# Fitting a nanobody to a helix and loop of a DUF3291 protein

The target, a bacterial DUF3291 domain-containing protein, poses a problem of mixed chemistry. Its site joins a largely nonpolar helical surface to a loop in which positive and negative side chains are neighbours, and a binder has to accommodate both at once. Each effect reported here rests on how a predictive model rates the interface, so structures and outcomes alike are computed, not measured.

Target sequence: MESDAARWELAQVNIARLLEPLDSPRLAGFVAELEPLNALADAAPGFRWRLQDEDGDATAIRAFDWDAGTSAGVIVNLTVWASVEALAAFAFSGHHRAVMRRRREWFEPMREAYLALWWVPAGHRPTTAEAEERVQHLRAHGPTPRAFTLRDQFPQPGLPDALPTVSDDWKCPA

Starting nanobody: DVQLVESGGGLVQPGGSLRLSCAASESSFGRKMMAWYRQGPGEQRELVAVILNSGWSGYADSVKGRFTISRDNAKNMVYLLMSNLRPEDTAVYYCNRDEGTPWGQGTQVTVSS

Modelled complex:
């Protein structure tokens, strides 16, 4: 069934609040890991796209300013993957996990949701505004088909349910 | 309000096998990612294996080919079958959803002659 493999892809966003400005000595270890991690993601099976500027990373891209609090700013990682399994294989890789174990050196702990997943049509490149809405939705409602997490996953949308023609079968029919 | 209870640990000789169990009380268990972690003496806790709700599984390099994670969603159970055990596998093993959730008491595995 070749058509089913190309219909939907997984968008992922995660954010972090900086303890200090990116150019500070405290953040040097994080900055040093950006190129290696992005290269690993770029080469990962099932990787599709990541948000980046002309320098090849997303650190200069401003988004989530409403969630910065008193921090030195918000770092945004926004990616698209072929599947939840492709993202999981990358996220749980030894190198990625080794870098993430150091996150408290660089970032504030966050009590609210800081990672969201959602399905997008194949080829879609999510914007930061789209990602902001999905994180806000996840925080307001918990995991749903519109925005979810690796811990509480939802399947991609069904193929035949693009538009109802006679009735709204998406709701509980009487 | 999820409770995770690990069991099945024990003393085993090198080359032996054990099967660890993790019982969950959560009714929505079938949608959850689950994982096994371990912590050896004086070491940091490390991820051993992960299983998604789909059954997809991933393993740390140190256990790949020797350990198998599986799940039984009807019973709300996750398992870790450990084969060809080595002294370096000695640790307290924990079942968890990710590193950010509260840890249970774990189950001790000791591989020793």
């Amino acid at each position: 069934m070749e058509s089913d493999a190309a219909r939907w892809e997984l968008a992922q966003v995660n954010i972090a609040r900086l303890l200090e400005p990116l150019d500070s000595p405290r953040l040097a270890g994080f900055v040093a890991e950006l190129e290696p991690l992005n290269a690993l993601a770029d080469a990962a099976p099932g990787f599709r796209w990541r948000l980046q500027d002309e320098d090849g990373d997303a650190t200069a891209i401003r988004a989530f300013d409403w969630d910065a609090g008193t921090s030195a700013g918000v770092i945004v990682n926004l990616t698209v993957w072929a599947s939840v399994e492709a993202l999981a294989a990358f996220a749980f890789s030894g190198h990625h996990r080794a870098v993430m174990r150091r996150r408290r050196e660089w970032f504030e702990p966050m009590r609210e949701a800081y990672l969201a997943l959602w399905w997008v049509p194949a080829g879609h490149r999510p914007t930061t505004a789209e990602a902001e809405e999905r994180v806000q939705h996840l925080r307001a409602h918990g995991p749903t088909p519109r925005a979810f997490t690796l811990r509480d996953q939802f399947p991609q949308p069904g193929l035949p349910d693009a538009l109802p023609t006679v009735s709204d079968d998406w709701k509980c029919p009487a | 309000d999820v409770q995770l209870v690990e069991s099945g640990g024990g003393l085993v000789q090198p080359g032996g096998s054990l099967r660890l169990s993790c019982a969950a009380s959560e009714s929505s268990f079938g949608r959850k990612m689950m994982a096994w972690y371990r912590q050896g003496p004086g070491e940091q806790r490390e991820l051993v294996a992960v299983i998604l709700n789909s059954g997809w599984s991933g393993y740390a390099d140190s256990v790949k080919g020797r350990f198998t994670i599986s799940r039984d969603n009807a019973k709300n159970m996750v398992y870790l079958l450990m084969s060809n055990l080595r002294p370096e596998d000695t640790a307290v093993y924990y079942c968890n959803r990710d590193e950010g959730t509260p840890w249970g008491q774990g189950t001790q595995v000791t591989v020793s002659s």

Numbering runs sequentially along each chain and follows no antibody scheme. The target's helical surface includes Val84, Glu85, Ala88, Ala89 and Phe92, and its loop contributes Leu150, Arg151, Asp152, Gln153 and Phe154. All mutations are in the binder, and each round is built on the running best and compared with it.

## CDR2 across the helix and loop

Round 1 pairs N53D with E99M. The binder's Asn53, in CDR2, rests against target Gln153, while Glu99, in CDR3, only grazes target Arg103. In comparison to the running best, this binder shows a large predicted loss of affinity. The model cannot place it reliably, so there are no new contacts to interpret, and neither mutation can be blamed alone. The starting design stays.

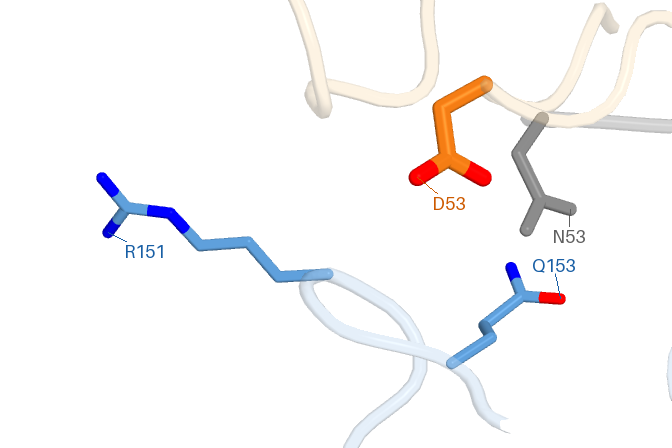
N53D near target Arg151 and Gln153, with the old side chain in gray, the new one in orange and target residues in blue. The close-ups each come from a single predicted structure, whose polar contacts are dashed; only those that persist from model to model count as bonds in the text.

Round 2 makes G58S in CDR2, where the glycine has no consistent contact with the target. Carrying G58S, the binder forms a predicted interaction stronger than that of the running best, and the mutation is kept. Ser58 brushes target Phe92, and binder Arg31 gains a salt bridge to Asp152, although the binder's Asn53 leaves Gln153 and its Asp98 loses a salt bridge to Arg151. A small side chain may fill space beside the phenyl ring or steady a backbone that glycine leaves flexible.

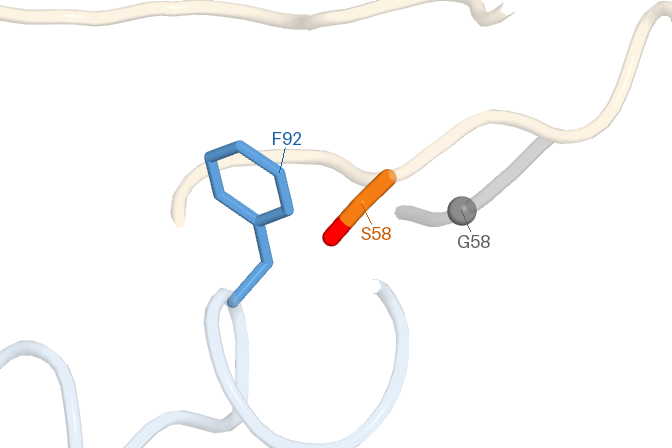
G58S beside target Phe92.

Round 3 combines S54R and S57A in CDR2. Ser54 hydrogen-bonds to target Glu85, and Ser57 makes no regular contact. Following these mutations, the complex shows improved predicted binding, and both are carried forward. Arg54 touches Glu85 only lightly, and Ala57 stays off the target. A positive charge near the glutamate is a plausible benefit, but the contacts are too sparse to explain the gain or assign it to one mutation.

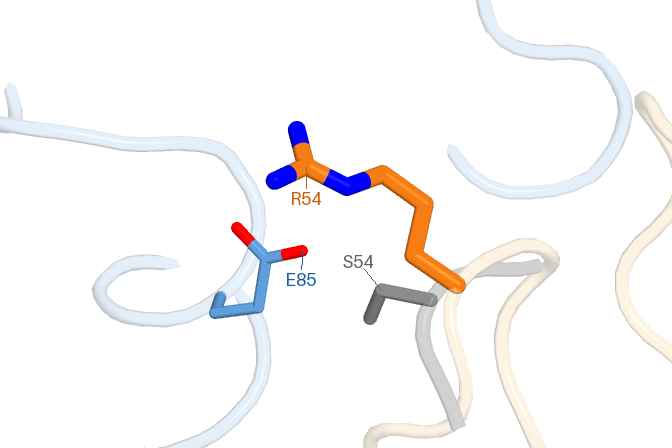
S54R beside target Glu85.

Round 4 makes W56Y, at a CDR2 tryptophan that lies across target Glu85, Ala88, Ala89 and Phe92. After W56Y, the binder is expected to bind far more loosely, and Trp56 stays. No dependable binding geometry emerges. Alanines leave a shallow, nonpolar stretch of helix that a broad indole can cover, and tyrosine's smaller ring probably covers too little of it.

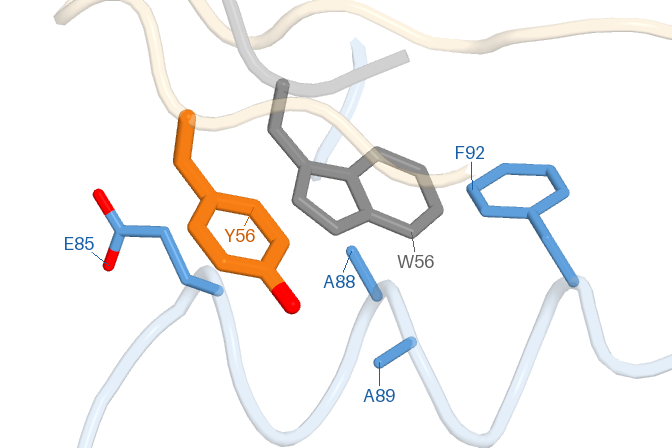
W56Y with target Glu85, Ala88, Ala89 and Phe92.

## The loop from Arg151 to Phe154

Round 5 introduces N53E and D98T. In the running best, Asn53 again leans on target Gln153, and Asp98, in CDR3, lies against Arg151. The binder bearing this pair is predicted to fall far short of the running best and is set aside. Neither new residue holds a contact, the binder shifts, and its Arg31 loses the salt bridge to Asp152. Loosening two contacts with the same loop may be responsible, though their shares are unknown.

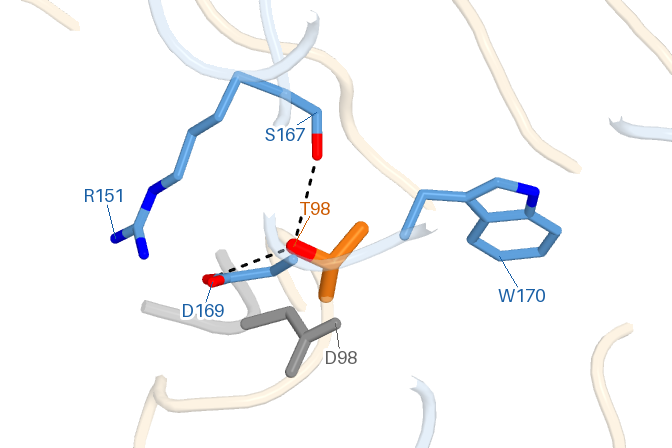
D98T with target Arg151, Ser167, Asp169 and Trp170.

Round 6 changes CDR1 with R31N and M33W. Arg31 forms a salt bridge with target Asp152, a backbone hydrogen bond with Gln153 and a contact with Phe154. Met33 lies against Phe92 and Arg151, bonding backbone to backbone with the latter. Compared with the running best, the variant shows a large computed loss of affinity and is dropped. Its placement is uncertain. Asparagine gives up the charge, and tryptophan may be too bulky between helix and loop, so either could be the cause.

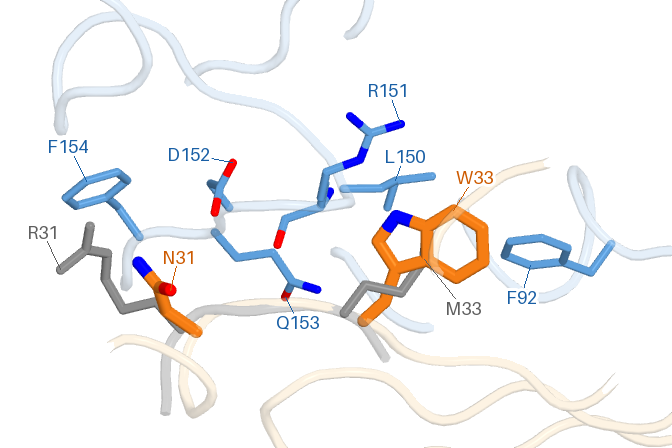
R31N and M33W with target Phe92 and the loop from Leu150 to Phe154.

Round 7 pairs L52Q with N53H in CDR2. Leu52 skims target Val84, Ala88, Leu150 and Gln153, while Asn53 rests on Gln153. Carrying both mutations, the binder forms a much weaker predicted interaction, so neither is kept. The model settles on no clear arrangement. A polar amide may suit leucine's mostly nonpolar surroundings poorly, but the histidine could also contribute.

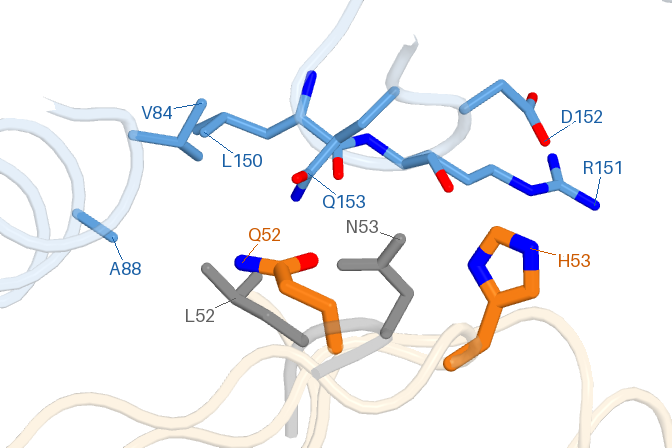
L52Q and N53H with target Val84, Ala88 and the loop from Leu150 to Gln153.

Round 8 makes D98Y, replacing the aspartate that lies against target Arg151. Following D98Y, the complex shows improved predicted binding and becomes the running best. Tyr98 contacts both Phe92 and Arg151. The binder shifts, bringing its Arg31 against Gln153 and its Leu52 against Val84. An aromatic ring can pack with both a phenyl group and an arginine, which likely lets one residue join helix to loop. In this design, binder Arg54 and Glu99 form salt bridges with target Glu85 and Arg151, respectively.

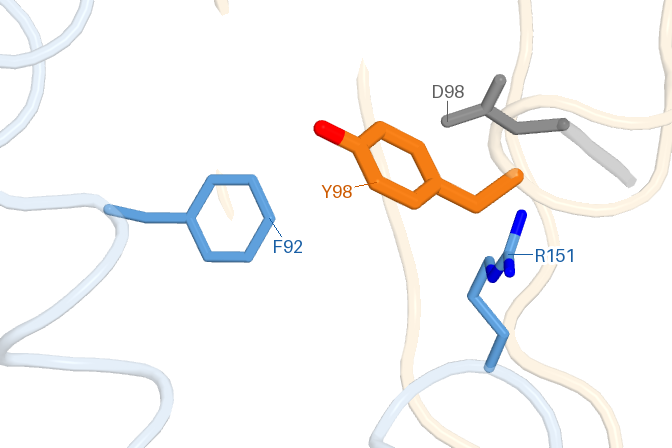
D98Y with target Phe92 and Arg151.

## Phe92 and the surrounding charges

Round 9 combines V50W and N53D in CDR2. Val50 sits against target Phe92, and Asn53 now just reaches Gln153. After these mutations, the binder is expected to bind far more loosely, and both are discarded. Trp50 still meets Phe92, Asp53 rests on Gln153, and the binder gains contacts from Leu52 to Gln153 and from Tyr98 to Arg151, the latter a backbone hydrogen bond. However, it moves and loses the salt bridges of Arg54 and Glu99. The larger ring may push it out of position, although Asp53 cannot be cleared.

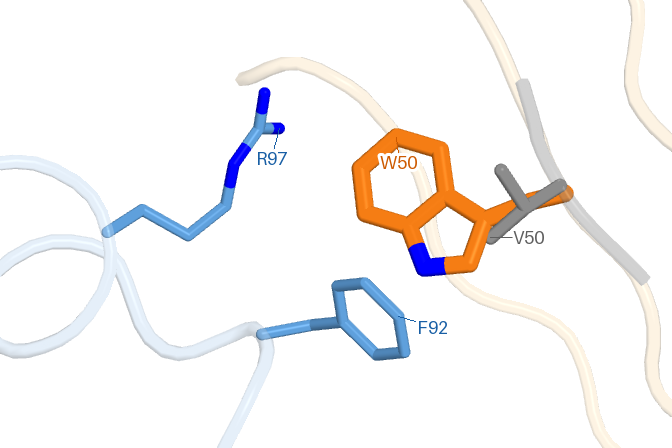
V50W with target Phe92 and Arg97.

Round 10 introduces R31S and R54I. Arg31 pairs with target Asp152 and contacts Gln153 and Phe154, while Arg54 pairs with Glu85. The binder bearing these mutations is predicted to underperform the running best by a wide margin, so both arginines stay. Ser31 retains only the backbone hydrogen bond to Gln153, and Ile54 merely rests on Glu85. The binder's Leu52 leaves the helix for Gln153, to which Asn53 now hydrogen-bonds. Its Glu99 loses the salt bridge to Arg151, and its own Arg97 comes close to that like charge. Poorer charge matching overall is the likely reason.

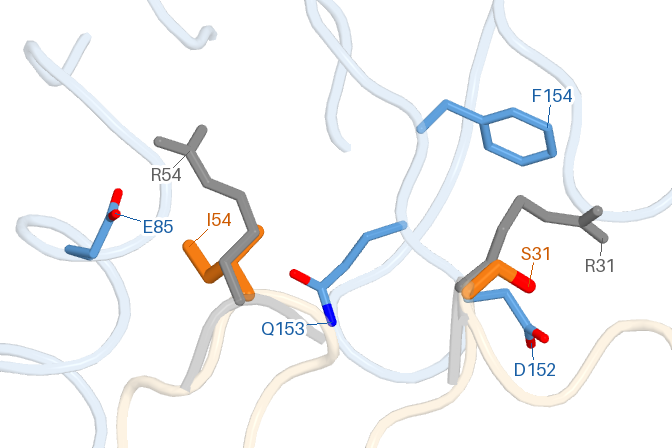
R31S and R54I with target Glu85, Asp152, Gln153 and Phe154.

Round 11 makes Y98R, at the tyrosine spanning target Phe92 and Arg151. In comparison to the running best, the binder shows a large predicted loss of affinity, and Tyr98 stays. The model finds no trustworthy placement. Arginine removes the aromatic ring and would put a positive charge beside Arg151, where repulsion is plausible.

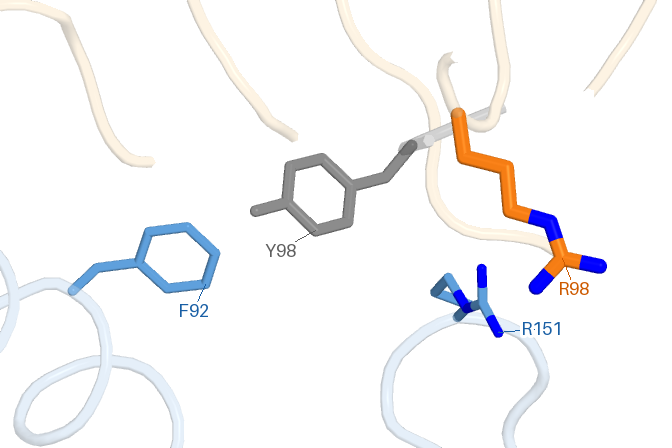
Y98R with target Phe92 and Arg151, the variant laid onto the earlier design's pose.

Round 12 makes M33I. Met33 contacts target Phe92, Leu150 and Arg151, and shares a backbone hydrogen bond with Arg151. Carrying M33I, the binder forms a far weaker predicted interaction and is set aside. Ile33 keeps Leu150 and Arg151 but loses Phe92 and the hydrogen bond. The binder shifts, and although its Leu52 gains Ala88, its Arg31 lets go of Asp152 and Gln153. Being nonpolar is apparently not enough: methionine's long, flexible chain seems to fit where a shorter, branched one does not.

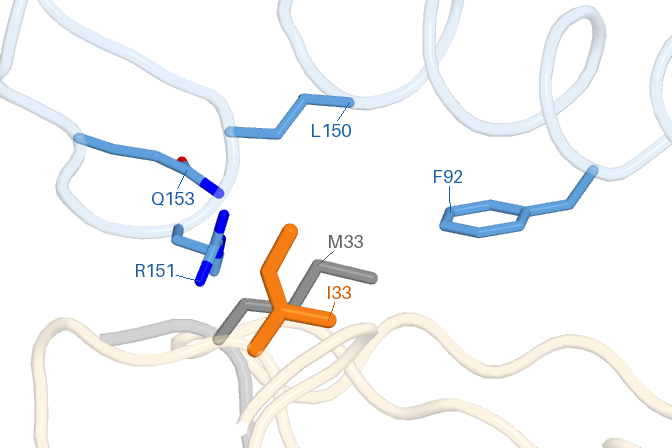
M33I with target Phe92, Leu150, Arg151 and Gln153.

## The helical face and its borders

Round 13 makes V50T, at the valine that touches target Phe92. Following V50T, the complex shows impaired predicted binding, a plain loss though not a large one, and Val50 stays. Thr50 holds no contact, the binder moves, and its Leu52 leaves Val84. Threonine has nearly the shape of valine, so swapping a methyl for a hydroxyl beside the phenyl ring is the probable cost.

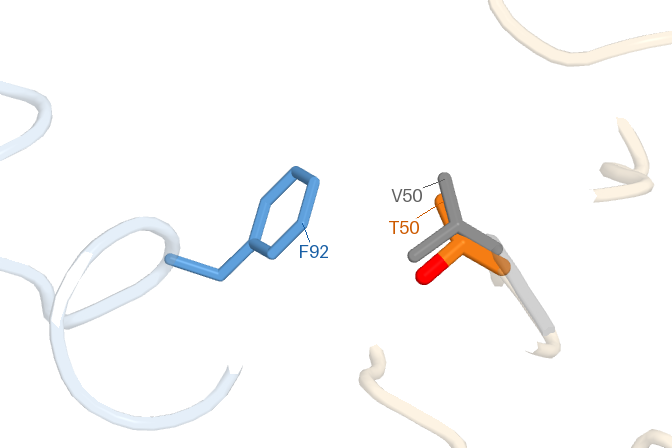
V50T beside target Phe92.

Round 14 makes S58R, where the serine now sits against target Phe92. After S58R, the binder is expected to bind far more loosely, and Ser58 stays. Arg58 keeps the contact and adds a hydrogen bond to the backbone of Phe92, but the binder shifts and loses the salt bridges of Arg54 and Glu99. Making room for the long side chain seems to cost more than the new bond returns.

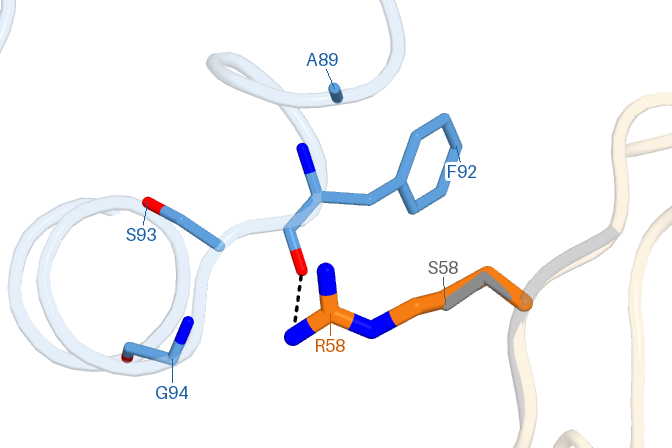
S58R with target Ala89, Phe92, Ser93 and Gly94, the old binder laid onto the new pose.

Round 15 pairs K32Y with W56Y. Lys32, in CDR1, forms a salt bridge with target Asp152, and Trp56 covers Glu85, Ala88, Ala89 and Phe92. The binder bearing both tyrosines is predicted to do far worse than the running best and is dropped. Its position on the target is unresolved. W56Y alone gave a large predicted loss in round 4, so this result says little about Lys32.

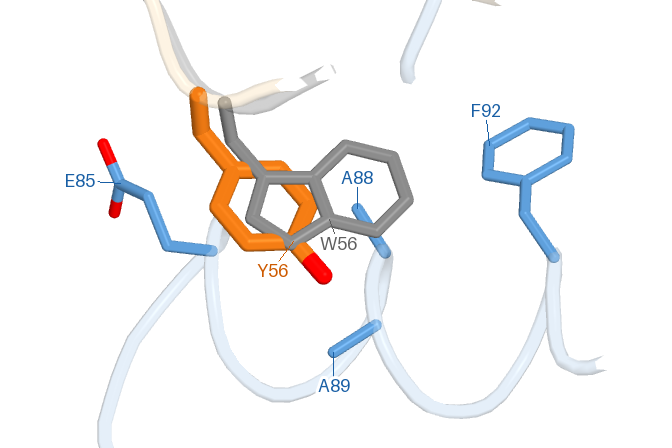
W56Y against the target helix at Glu85, Ala88, Ala89 and Phe92.

Round 16 combines L52P and Y98S. Leu52 rests on target Val84 and Glu85, and Tyr98 on Phe92 and Arg151. Compared with the running best, the variant shows a large computed loss of affinity and is not kept. The binder docks differently, with Pro52 against Arg151 and Gln153 and Ser98 out of steady contact. Serine cannot span helix and loop, and proline may reshape CDR2, but the two effects are not separated.

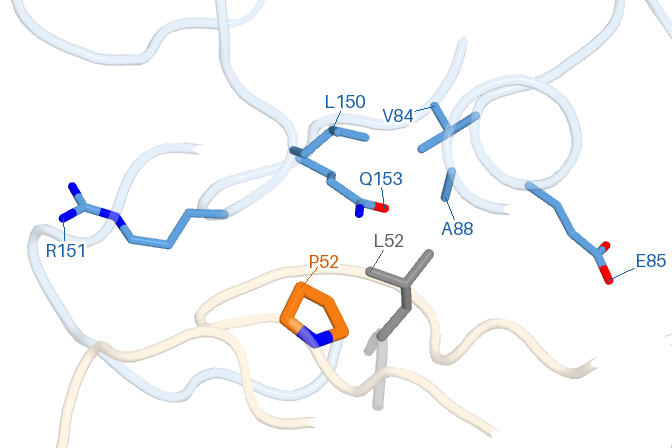
L52P with target Val84, Glu85, Ala88, Leu150, Arg151 and Gln153.

## The interface as a whole

The overall best is the design from round 8, carrying S54R, S57A, G58S and D98Y. Its interface is modelled with confidence, and its predicted binding is far better than that of the start.

Final nanobody: DVQLVESGGGLVQPGGSLRLSCAASESSFGRKMMAWYRQGPGEQRELVAVILNRGWASYADSVKGRFTISRDNAKNMVYLLMSNLRPEDTAVYYCNRYEGTPWGQGTQVTVSS

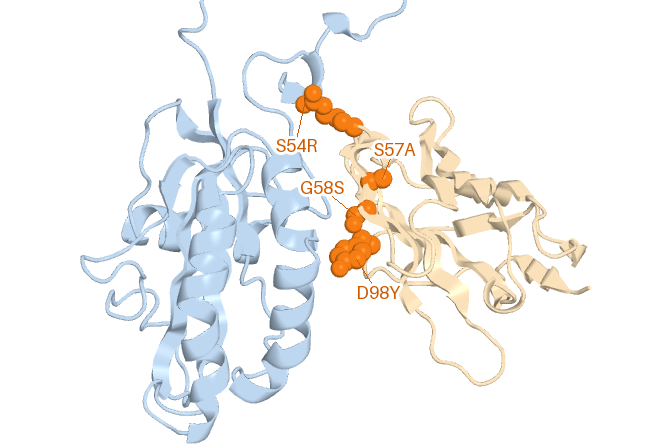
The final complex, with the target in pale blue, the binder in pale orange and the side chains that differ from the start as orange spheres.

The predictions favor a binder that surrounds target Phe92 with well-fitted side chains: flexible methionine at 33, small nonpolar valine at 50, broad tryptophan at 56, compact serine at 58, and tyrosine at 98, which also reaches Arg151. Binder Leu52 extends this cover to Val84, and the backbone at 31 and 33 hydrogen-bonds to the target loop.

Around that core, they favor complementary charges, with binder Arg31 and Lys32 facing Asp152, Arg54 facing Glu85, and Glu99 facing Arg151. These preferences are less certain, as is any preference at 52 or 53, because those positions change only in pairs.

The predictions argue against a smaller ring at 56, isoleucine at 33, a hydroxyl at 50, a long side chain at 58 and a positive charge at 98. They also disfavor an extra contact that comes at the price of moving the binder off its salt bridges.